# Reading an Interface Edit by Edit: A Nanobody against a Bacterial Epimerase/Dehydratase Domain

## The chemical problem

The target is an NAD-dependent epimerase/dehydratase domain-containing protein from Bacteria. The site considered here is mostly nonpolar, built from helices and nearby loops, with a few positive charges among the greasy side chains. A binder must cover the nonpolar surface, satisfy the polar groups it meets, and avoid burying polar atoms without partners. Every structure and every verdict on binding below was computed; none was measured in a laboratory.

Target sequence: MLLEEMAAGTVEALIGRAPEFYGPGKTKSWSNVLVFDRIRAGKRPFVPVSASTRRSLIWTPDAGRALALLGNTPDAFGQTWHLPIDQNRLTYRQMIEIASQVTDRKIRYTVLPRAAFVAGARFVPALREANELLPRYRGDNLFDTSRFAERFPDFRVTSYRRGIEEILTQS

The binder is a nanobody, a single antibody domain that makes contact mainly through three loops, CDR1, CDR2 and CDR3. Residues are numbered sequentially along each chain, not by an antibody scheme.

Starting binder sequence: QVQLQESGGGLVQAGGSLRLSCAASGNTFDIMAIGWYRQAPGKEREFVAGIDFLGSNYADSVKGRFTISRDNAKNTVYLQMNSLKPEDTAVYYCAAFLFPSPKLYWGQGTQVTVSS

Co-folded model of the target and the binder:
Amino acid sequence: MLLEEMAAGTVEALIGRAPEFYGPGKTKSWSNVLVFDRIRAGKRPFVPVSASTRRSLIWTPDAGRALALLGNTPDAFGQTWHLPIDQNRLTYRQMIEIASQVTDRKIRYTVLPRAAFVAGARFVPALREANELLPRYRGDNLFDTSRFAERFPDFRVTSYRRGIEEILTQS
Amino acid sequence: QVQLQESGGGLVQAGGSLRLSCAASGNTFDIMAIGWYRQAPGKEREFVAGIDFLGSNYADSVKGRFTISRDNAKNTVYLQMNSLKPEDTAVYYCAAFLFPSPKLYWGQGTQVTVSS
Repeated sequence: MLLEEMAAGTVEALIGRAPEFYGPGKTKSWSNVLVFDRIRAGKRPFVPVSASTRRSLIWTPDAGRALALLGNTPDAFGQTWHLPIDQNRLTYRQMIEIASQVTDRKIRYTVLPRAAFVAGARFVPALREANELLPRYRGDNLFDTSRFAERFPDFRVTSYRRGIEEILTQS
Repeated sequence: QVQLQESGGGLVQAGGSLRLSCAASGNTFDIMAIGWYRQAPGKEREFVAGIDFLGSNYADSVKGRFTISRDNAKNTVYLQMNSLKPEDTAVYYCAAFLFPSPKLYWGQGTQVTVSS
């Protein structure tokens, strides 16, 4: 019955929207590549644009769990959902301070201004597409997930501190 | 500081294939993007293909014929060139873009010649 409804082209879409990902392993995001992966490798982290604006990041395993939950929830279909994040948003400065505590090291960082990315796009066209996201880093990123939280009040998200700890202690 | 060593160029007949390699050494962890440019005689150097952590990108003239790939364990980037045309004849340069000082590092280039 369900498969026949899906085959008939009347199945309502399930759409999950997320802010920037971060996570364990080979998570391909600016936060992982520029900040967390460099810290894990003993290298100075690069902070895109500003260290002082609050970020909304989604823990990759939490996104997977949330999508699985939505996919098993019939009345979730036909709707767009903002996937759940830890609402206690941090700046990159605060995230790096957590990393310092976890590694018991003083971690100095370099802020890469927007101009450095723009200069790079002149030489590498692939960066031109990535540079379209740079304006989002100049201000606080306040991704609203209240609808998901109201529908699934028992869904627990990974805190930023716990996520950062996991990234930095994985081998 | 990064050093780039190209290899794999040569003479090939139209319709043939070549694979170029670019081996990176030195401060490779700071490479944010790496790719290929080419320069035909009397023309400006032009972008061919590039790869970063978000994905790959191609010049329109090579889409569907060329594929860029990366082997992170070997710090090497490959350009597989299929269905080569005489118009693809050029010196091919590997280039790497590094942070935090935005600087483009170049290899010495490798000649690709496609005969008809």

In the starting model, the binder's F97 and F99 (CDR3) covered nonpolar target residues, including V124 and L127 for F97 and L112, A116 and F117 for F99. In CDR2, F53 lay against the target's S29, W30 and V33. In CDR1, F29 rested near the target's R38, A41 and K43, while D30 formed a salt bridge with R38. Each round below tested one or two edits against the parent sequence, the best design so far.

## Round 1: F29Y/F99I

This round changed F29 in CDR1 and F99 in CDR3. The F29Y/F99I variant was predicted to bind the target less tightly than the parent sequence, so the parent was kept. F29 had touched the target's R38, A41 and K43, and F99 had covered F46, L112, A116 and F117. The variant's placement was too uncertain to show what replaced those contacts. Isoleucine lacks the aromatic ring of phenylalanine, which may have mattered at 99, but the pair cannot be separated here.

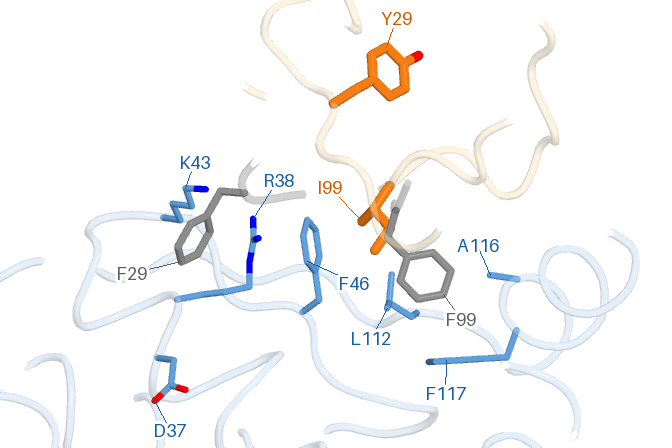
Close-up of F29Y/F99I, with the old side chains gray, the new ones orange and the target's D37, R38, K43, F46, L112, A116 and F117 blue. Throughout, dashed lines are the polar contacts of just the one model drawn; the text goes by what most predictions agree on, which may be fewer bonds.

## Round 2: F53Y

The edit gave F53, in CDR2, a hydroxyl group. For variant F53Y, the predicted affinity showed a large gain, and it became the parent sequence. F53 had packed against the target's S29, W30 and V33. Y53 hydrogen-bonded with W30 and packed against V33 and A126. Nearby, the binder's D52 gained a hydrogen bond to the backbone of A126, and N57 reached P125. Tyrosine probably suited this mixed surface because it kept an aromatic ring while adding a polar group.

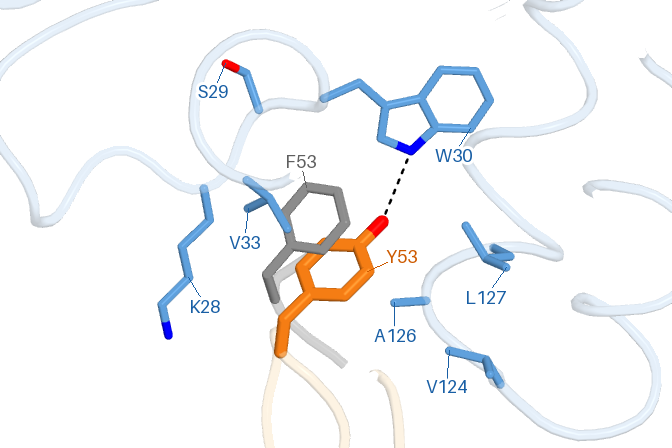
Close-up of F53Y with the target's K28, S29, W30, V33, V124, A126 and L127.

## Round 3: M32S/L104N

Two changes were made to the binder: M32S in CDR1 and L104N in CDR3. The computed outcome for binding was a steep decline, and the parent sequence stood. M32 had packed against the target's L34, and L104 against its F123. No reliable placement emerged for either new side chain. Both edits replaced a nonpolar side chain with a polar one beside a nonpolar neighbor, a plausible cause of the loss, though the round does not show which mattered more.

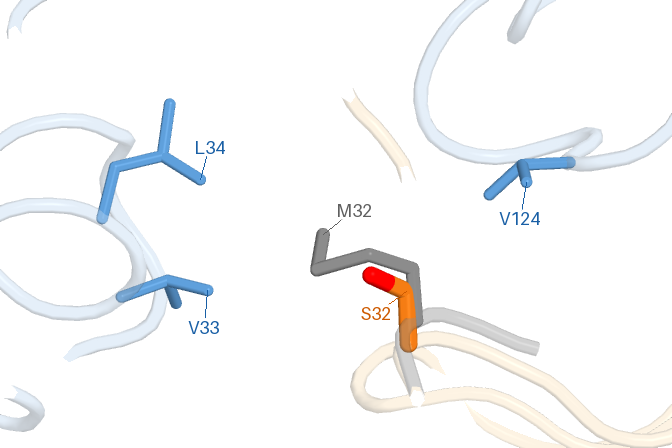
Close-up of M32S, laid onto the earlier design's pose, with the target's V33, L34 and V124.

## Round 4: L54F

The edit enlarged L54, next to Y53 in CDR2. The L54F variant was expected to bind the target less tightly than the parent sequence and was set aside. L54 had touched the target's K28 and A126; F54 met K28, S29 and W30 instead. Meanwhile Y53 lost its hydrogen bond with W30, and D52 lost its bond to the backbone of A126. The larger ring may have gained its contacts at the expense of these polar ones.

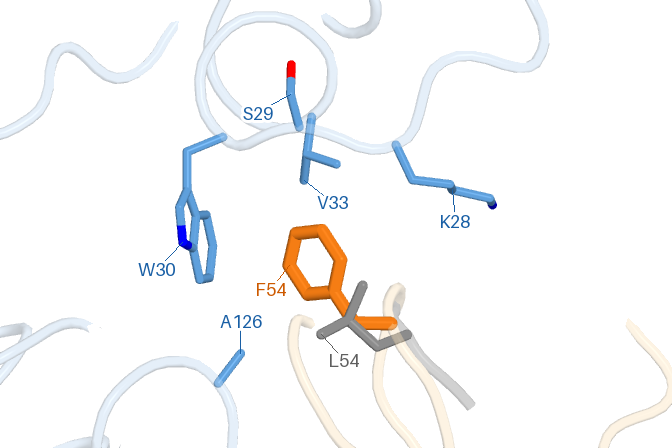
Close-up of L54F with the target's K28, S29, W30, V33 and A126.

## Round 5: M32F

Position 32 in CDR1 was tested again, now with an aromatic side chain. For variant M32F, the predicted affinity showed a clear gain, and it became the parent sequence. M32 had packed against the target's L34 alone. F32 kept that contact and added V124 and L127, while the binder's P102 gained A119. The likely reason is simple: a large nonpolar side chain covered more of a nonpolar surface.

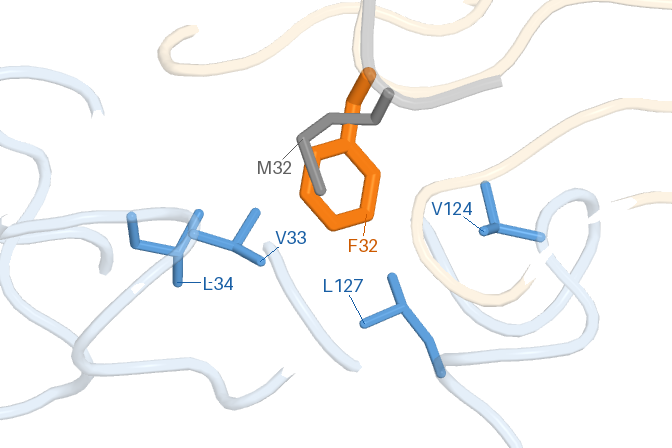
Close-up of M32F with the target's V33, L34, V124 and L127.

## Round 6: L54F

L54F was made once more, this time with F32 in the parent sequence. The computed outcome for binding was again a decline, and the parent was retained. F54 exchanged A126 on the target for S29 and W30 while keeping K28. F32 moved from L34 to W30, and D52 lost both its packing on V124 and its hydrogen bond to the backbone of A126. Yet Y37 gained a hydrogen bond to the backbone of F123, and Y53 gained one with D37. With gains and losses so mixed, the contacts alone do not settle why the variant fell short.

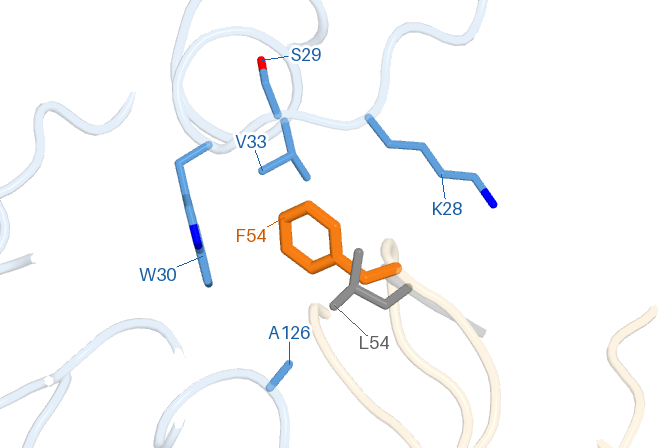
Close-up of L54F, made in the parent carrying F32, with the target's K28, S29, W30, V33 and A126.

## Round 7: Y53F

This edit removed the hydroxyl at position 53 in CDR2. The Y53F variant was predicted to bind the target less tightly than the parent sequence, which remained in place. Y53 had packed against the target's K28, V33 and A126 and hydrogen-bonded with W30. F53 still packed against K28, S29, W30 and V33, but could not make that side-chain hydrogen bond. Its loss is a reasonable explanation, since the nonpolar contact remained broad.

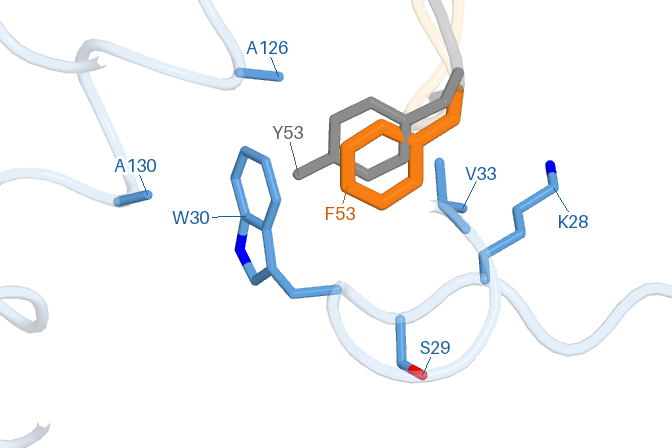
Close-up of Y53F with the target's K28, S29, W30, V33, A126 and A130.

## Round 8: G35N

G35, at the end of CDR1, had no steady contact with the target; the edit gave it a polar side chain. For variant G35N, the predicted affinity showed a large loss, and the parent sequence was kept. N35 did form a hydrogen bond to the backbone of the target's F123. However, Y53 lost its hydrogen bond with W30 and its packing on A126, while F32 exchanged L34 for W30 and A126. The new bond may not have repaid the disturbance around it.

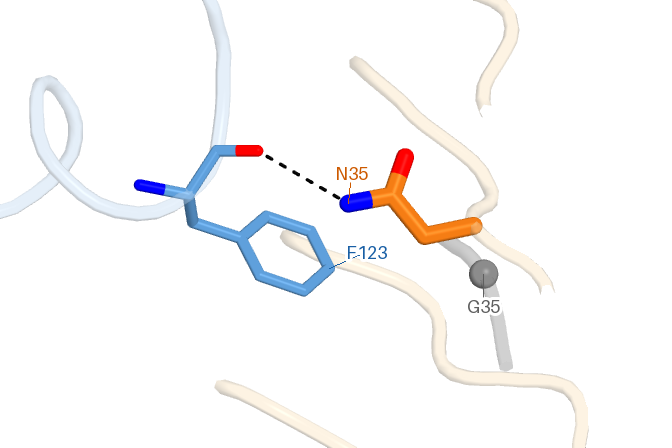
Close-up of G35N with the target's F123.

## Round 9: F99L

One change was made to the binder, F99L in CDR3. The computed outcome for binding was a severe decline, so the parent sequence stood. F99 had packed against the target's F46, L112, A116 and F117. L99 had no placement firm enough to interpret. Leucine is nonpolar too, so greasiness alone was apparently not enough; the aromatic ring seems to have mattered.

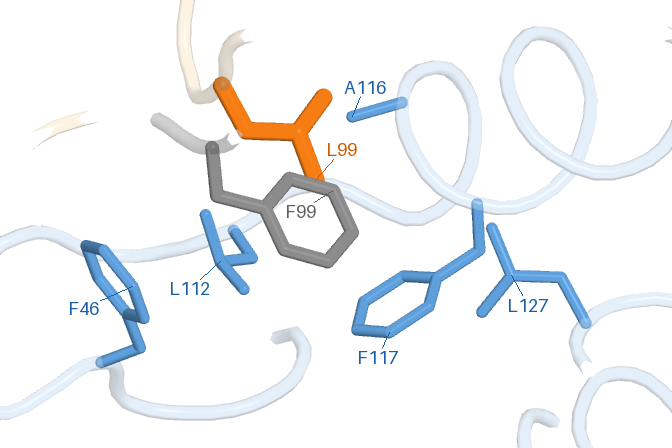
Close-up of F99L with the target's F46, L112, A116, F117 and L127.

## Round 10: Y53F/L54F

This round put phenylalanine at both neighboring CDR2 positions. The Y53F/L54F variant was expected to bind the target less tightly than the parent sequence and was not carried forward. F53 retained only V33 of the target residues that Y53 had touched, and the hydrogen bond with W30 was gone. F54 reached K28, S29, W30 and V33. Extra aromatic packing at 54 evidently did not offset the other changes, which included loss of D52's hydrogen bond to the backbone of A126.

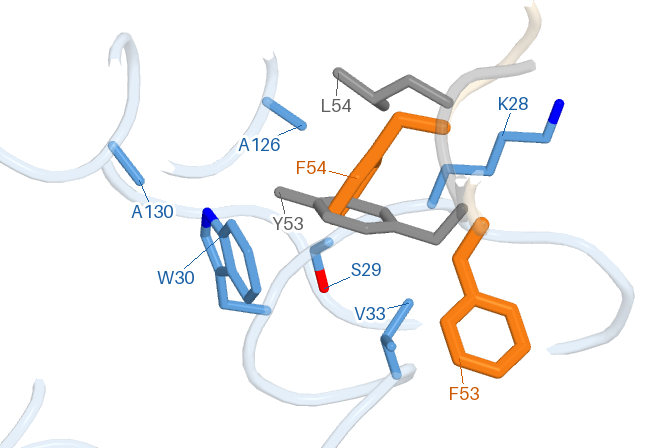
Close-up of Y53F/L54F with the target's K28, S29, W30, V33, A126 and A130.

## Round 11: F97Y

The edit added a hydroxyl to F97 in CDR3. For variant F97Y, the predicted affinity showed a loss, and the parent sequence was retained. F97 had packed against the target's G120, F123 and V124; Y97 kept G120 and V124 but not F123. P102 also lost its contact with A119. The added hydroxyl found no hydrogen bond with the target, so it may have carried a cost without a return.

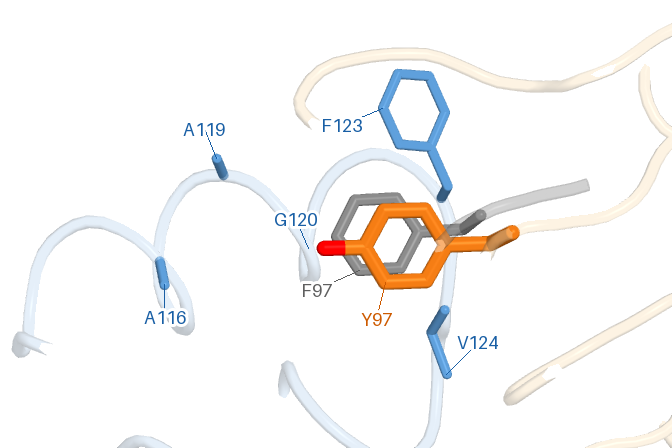
Close-up of F97Y with the target's A116, A119, G120, F123 and V124.

## Round 12: F29Y

F29Y, seen earlier as half of a pair, was now made alone in CDR1. The computed outcome for binding was a marked decline, and the parent sequence stayed. F29 had packed against the target's R38, A41 and K43, but Y29 could not be placed with confidence. The two side chains differ only by a hydroxyl, which may be poorly accommodated here; the model does not show how.

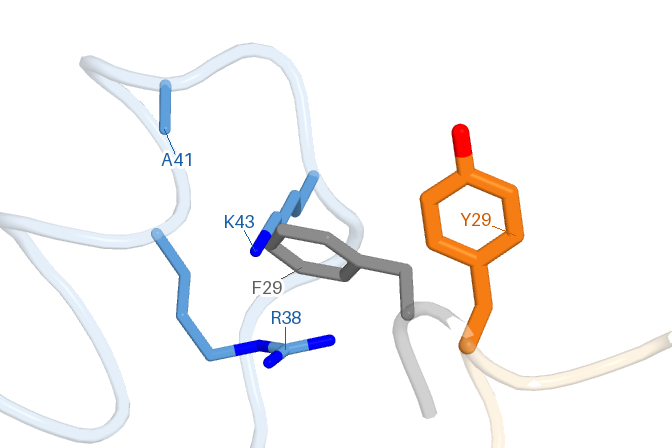
Close-up of F29Y with the target's R38, A41 and K43.

## Round 13: Y53F/P102V

This round paired Y53F in CDR2 with P102V in CDR3. The Y53F/P102V variant was predicted to bind the target far less tightly than the parent sequence, which was kept. Y53 had its hydrogen bond with W30 and its packing on K28, V33 and A126; P102 had touched the target's A116 and A119. Neither replacement settled into a dependable pose. Y53F had already been unfavorable alone, but P102V was not isolated, so its share remains unknown.

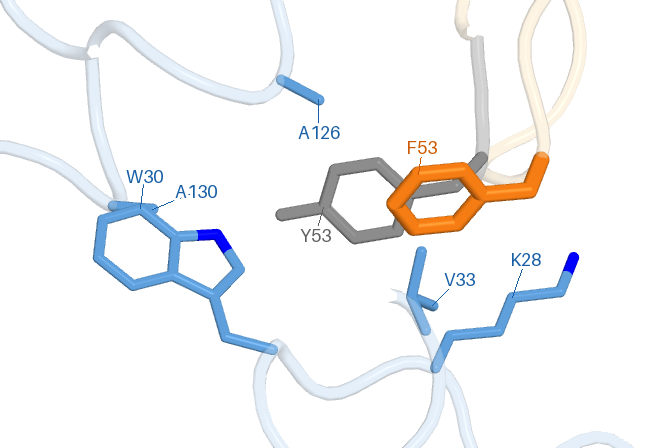
Close-up of Y53F, laid onto the earlier design's pose, with the target's K28, W30, V33, A126 and A130.

## Round 14: G35N/L54F

Two edits already seen separately, G35N in CDR1 and L54F in CDR2, were now combined. For variant G35N/L54F, the predicted affinity showed a clear gain, and it became the parent sequence. N35 again hydrogen-bonded to the backbone of the target's F123. F54 packed against K28, S29 and W30 and, unlike in its solo rounds, kept A126. Y53 exchanged its hydrogen bond with W30 for one to the backbone of T27. Each edit had been unfavorable alone in this same parent, so the gain belongs to the pair; the contacts suggest mutual accommodation but do not prove it.

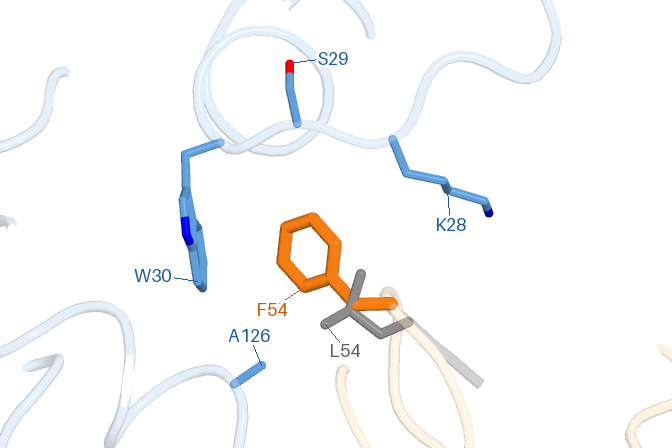
Close-up of L54F, from the G35N/L54F variant, with the target's K28, S29, W30 and A126.

## Round 15: N35I/F99L

The changes to the binder were N35I in CDR1 and F99L in CDR3. The computed outcome for binding was a sharp decline, and the parent sequence was kept. N35's hydrogen bond to the backbone of F123 gave way to packing of I35 on that residue. F99 had touched the target's W30, L34, L112, A116, F117 and L127, whereas L99 touched only F46. The shrunken contact at 99 is a likely contributor, in keeping with the earlier F99L result, but the effect of N35I was not isolated.

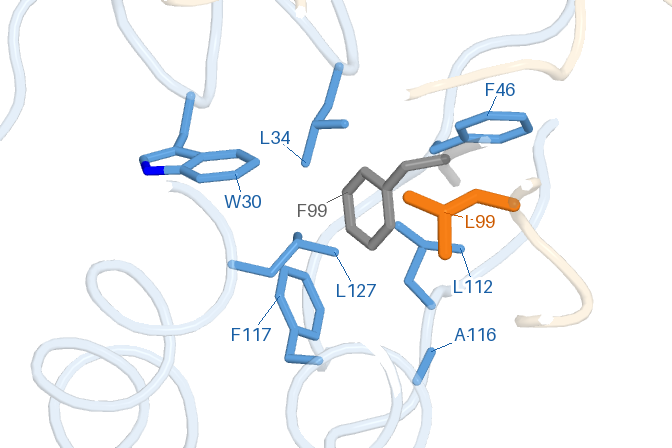
Close-up of F99L, from the N35I/F99L variant, with the target's W30, L34, F46, L112, A116, F117 and L127.

## The final design

The best design was the parent sequence from round 14, carrying M32F, G35N, F53Y and L54F. Its predicted binding was far better than that of the starting design.

Final binder sequence: QVQLQESGGGLVQAGGSLRLSCAASGNTFDIFAINWYRQAPGKEREFVAGIDYFGSNYADSVKGRFTISRDNAKNTVYLQMNSLKPEDTAVYYCAAFLFPSPKLYWGQGTQVTVSS

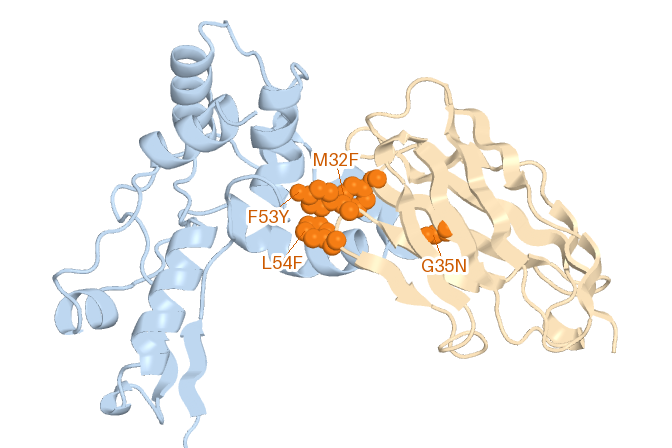
The whole final complex, with the target pale blue, the binder pale orange and the side chains that differ from the start shown as orange spheres.

## What this target wants from a binder

The predictions favor broad aromatic contact, with polar groups only where they find partners. At 99, phenylalanine should stay: leucine was strongly unfavorable alone, and isoleucine also appeared in a losing pair. At 97 and 29, phenylalanine was preferred to tyrosine. At 32, phenylalanine was preferred to methionine, while serine failed alongside L104N.

Position 53 calls for an aromatic ring with a hydroxyl. Tyrosine beat phenylalanine in both directions of the exchange, although its hydrogen-bonding partner changed between models. Thus the same hydroxyl that helped at 53 was unfavorable at 29 and 97: the surroundings decide its value.

Positions 35 and 54 are best treated together. Asparagine and phenylalanine were favored as a pair, but not singly in the backgrounds tested. An edit that fails alone may therefore deserve another trial beside a suitable partner.

Some advice is more tentative. Keeping P102 and L104 is prudent, since both contact nonpolar target residues, but their replacements were tested only in pairs. D30 should also stay for its modelled salt bridge with the target's R38, though no edit tested it. Above all, the predictions caution against trimming the aromatic side chains at 32 and 99, or adding a hydroxyl without a clear partner for it.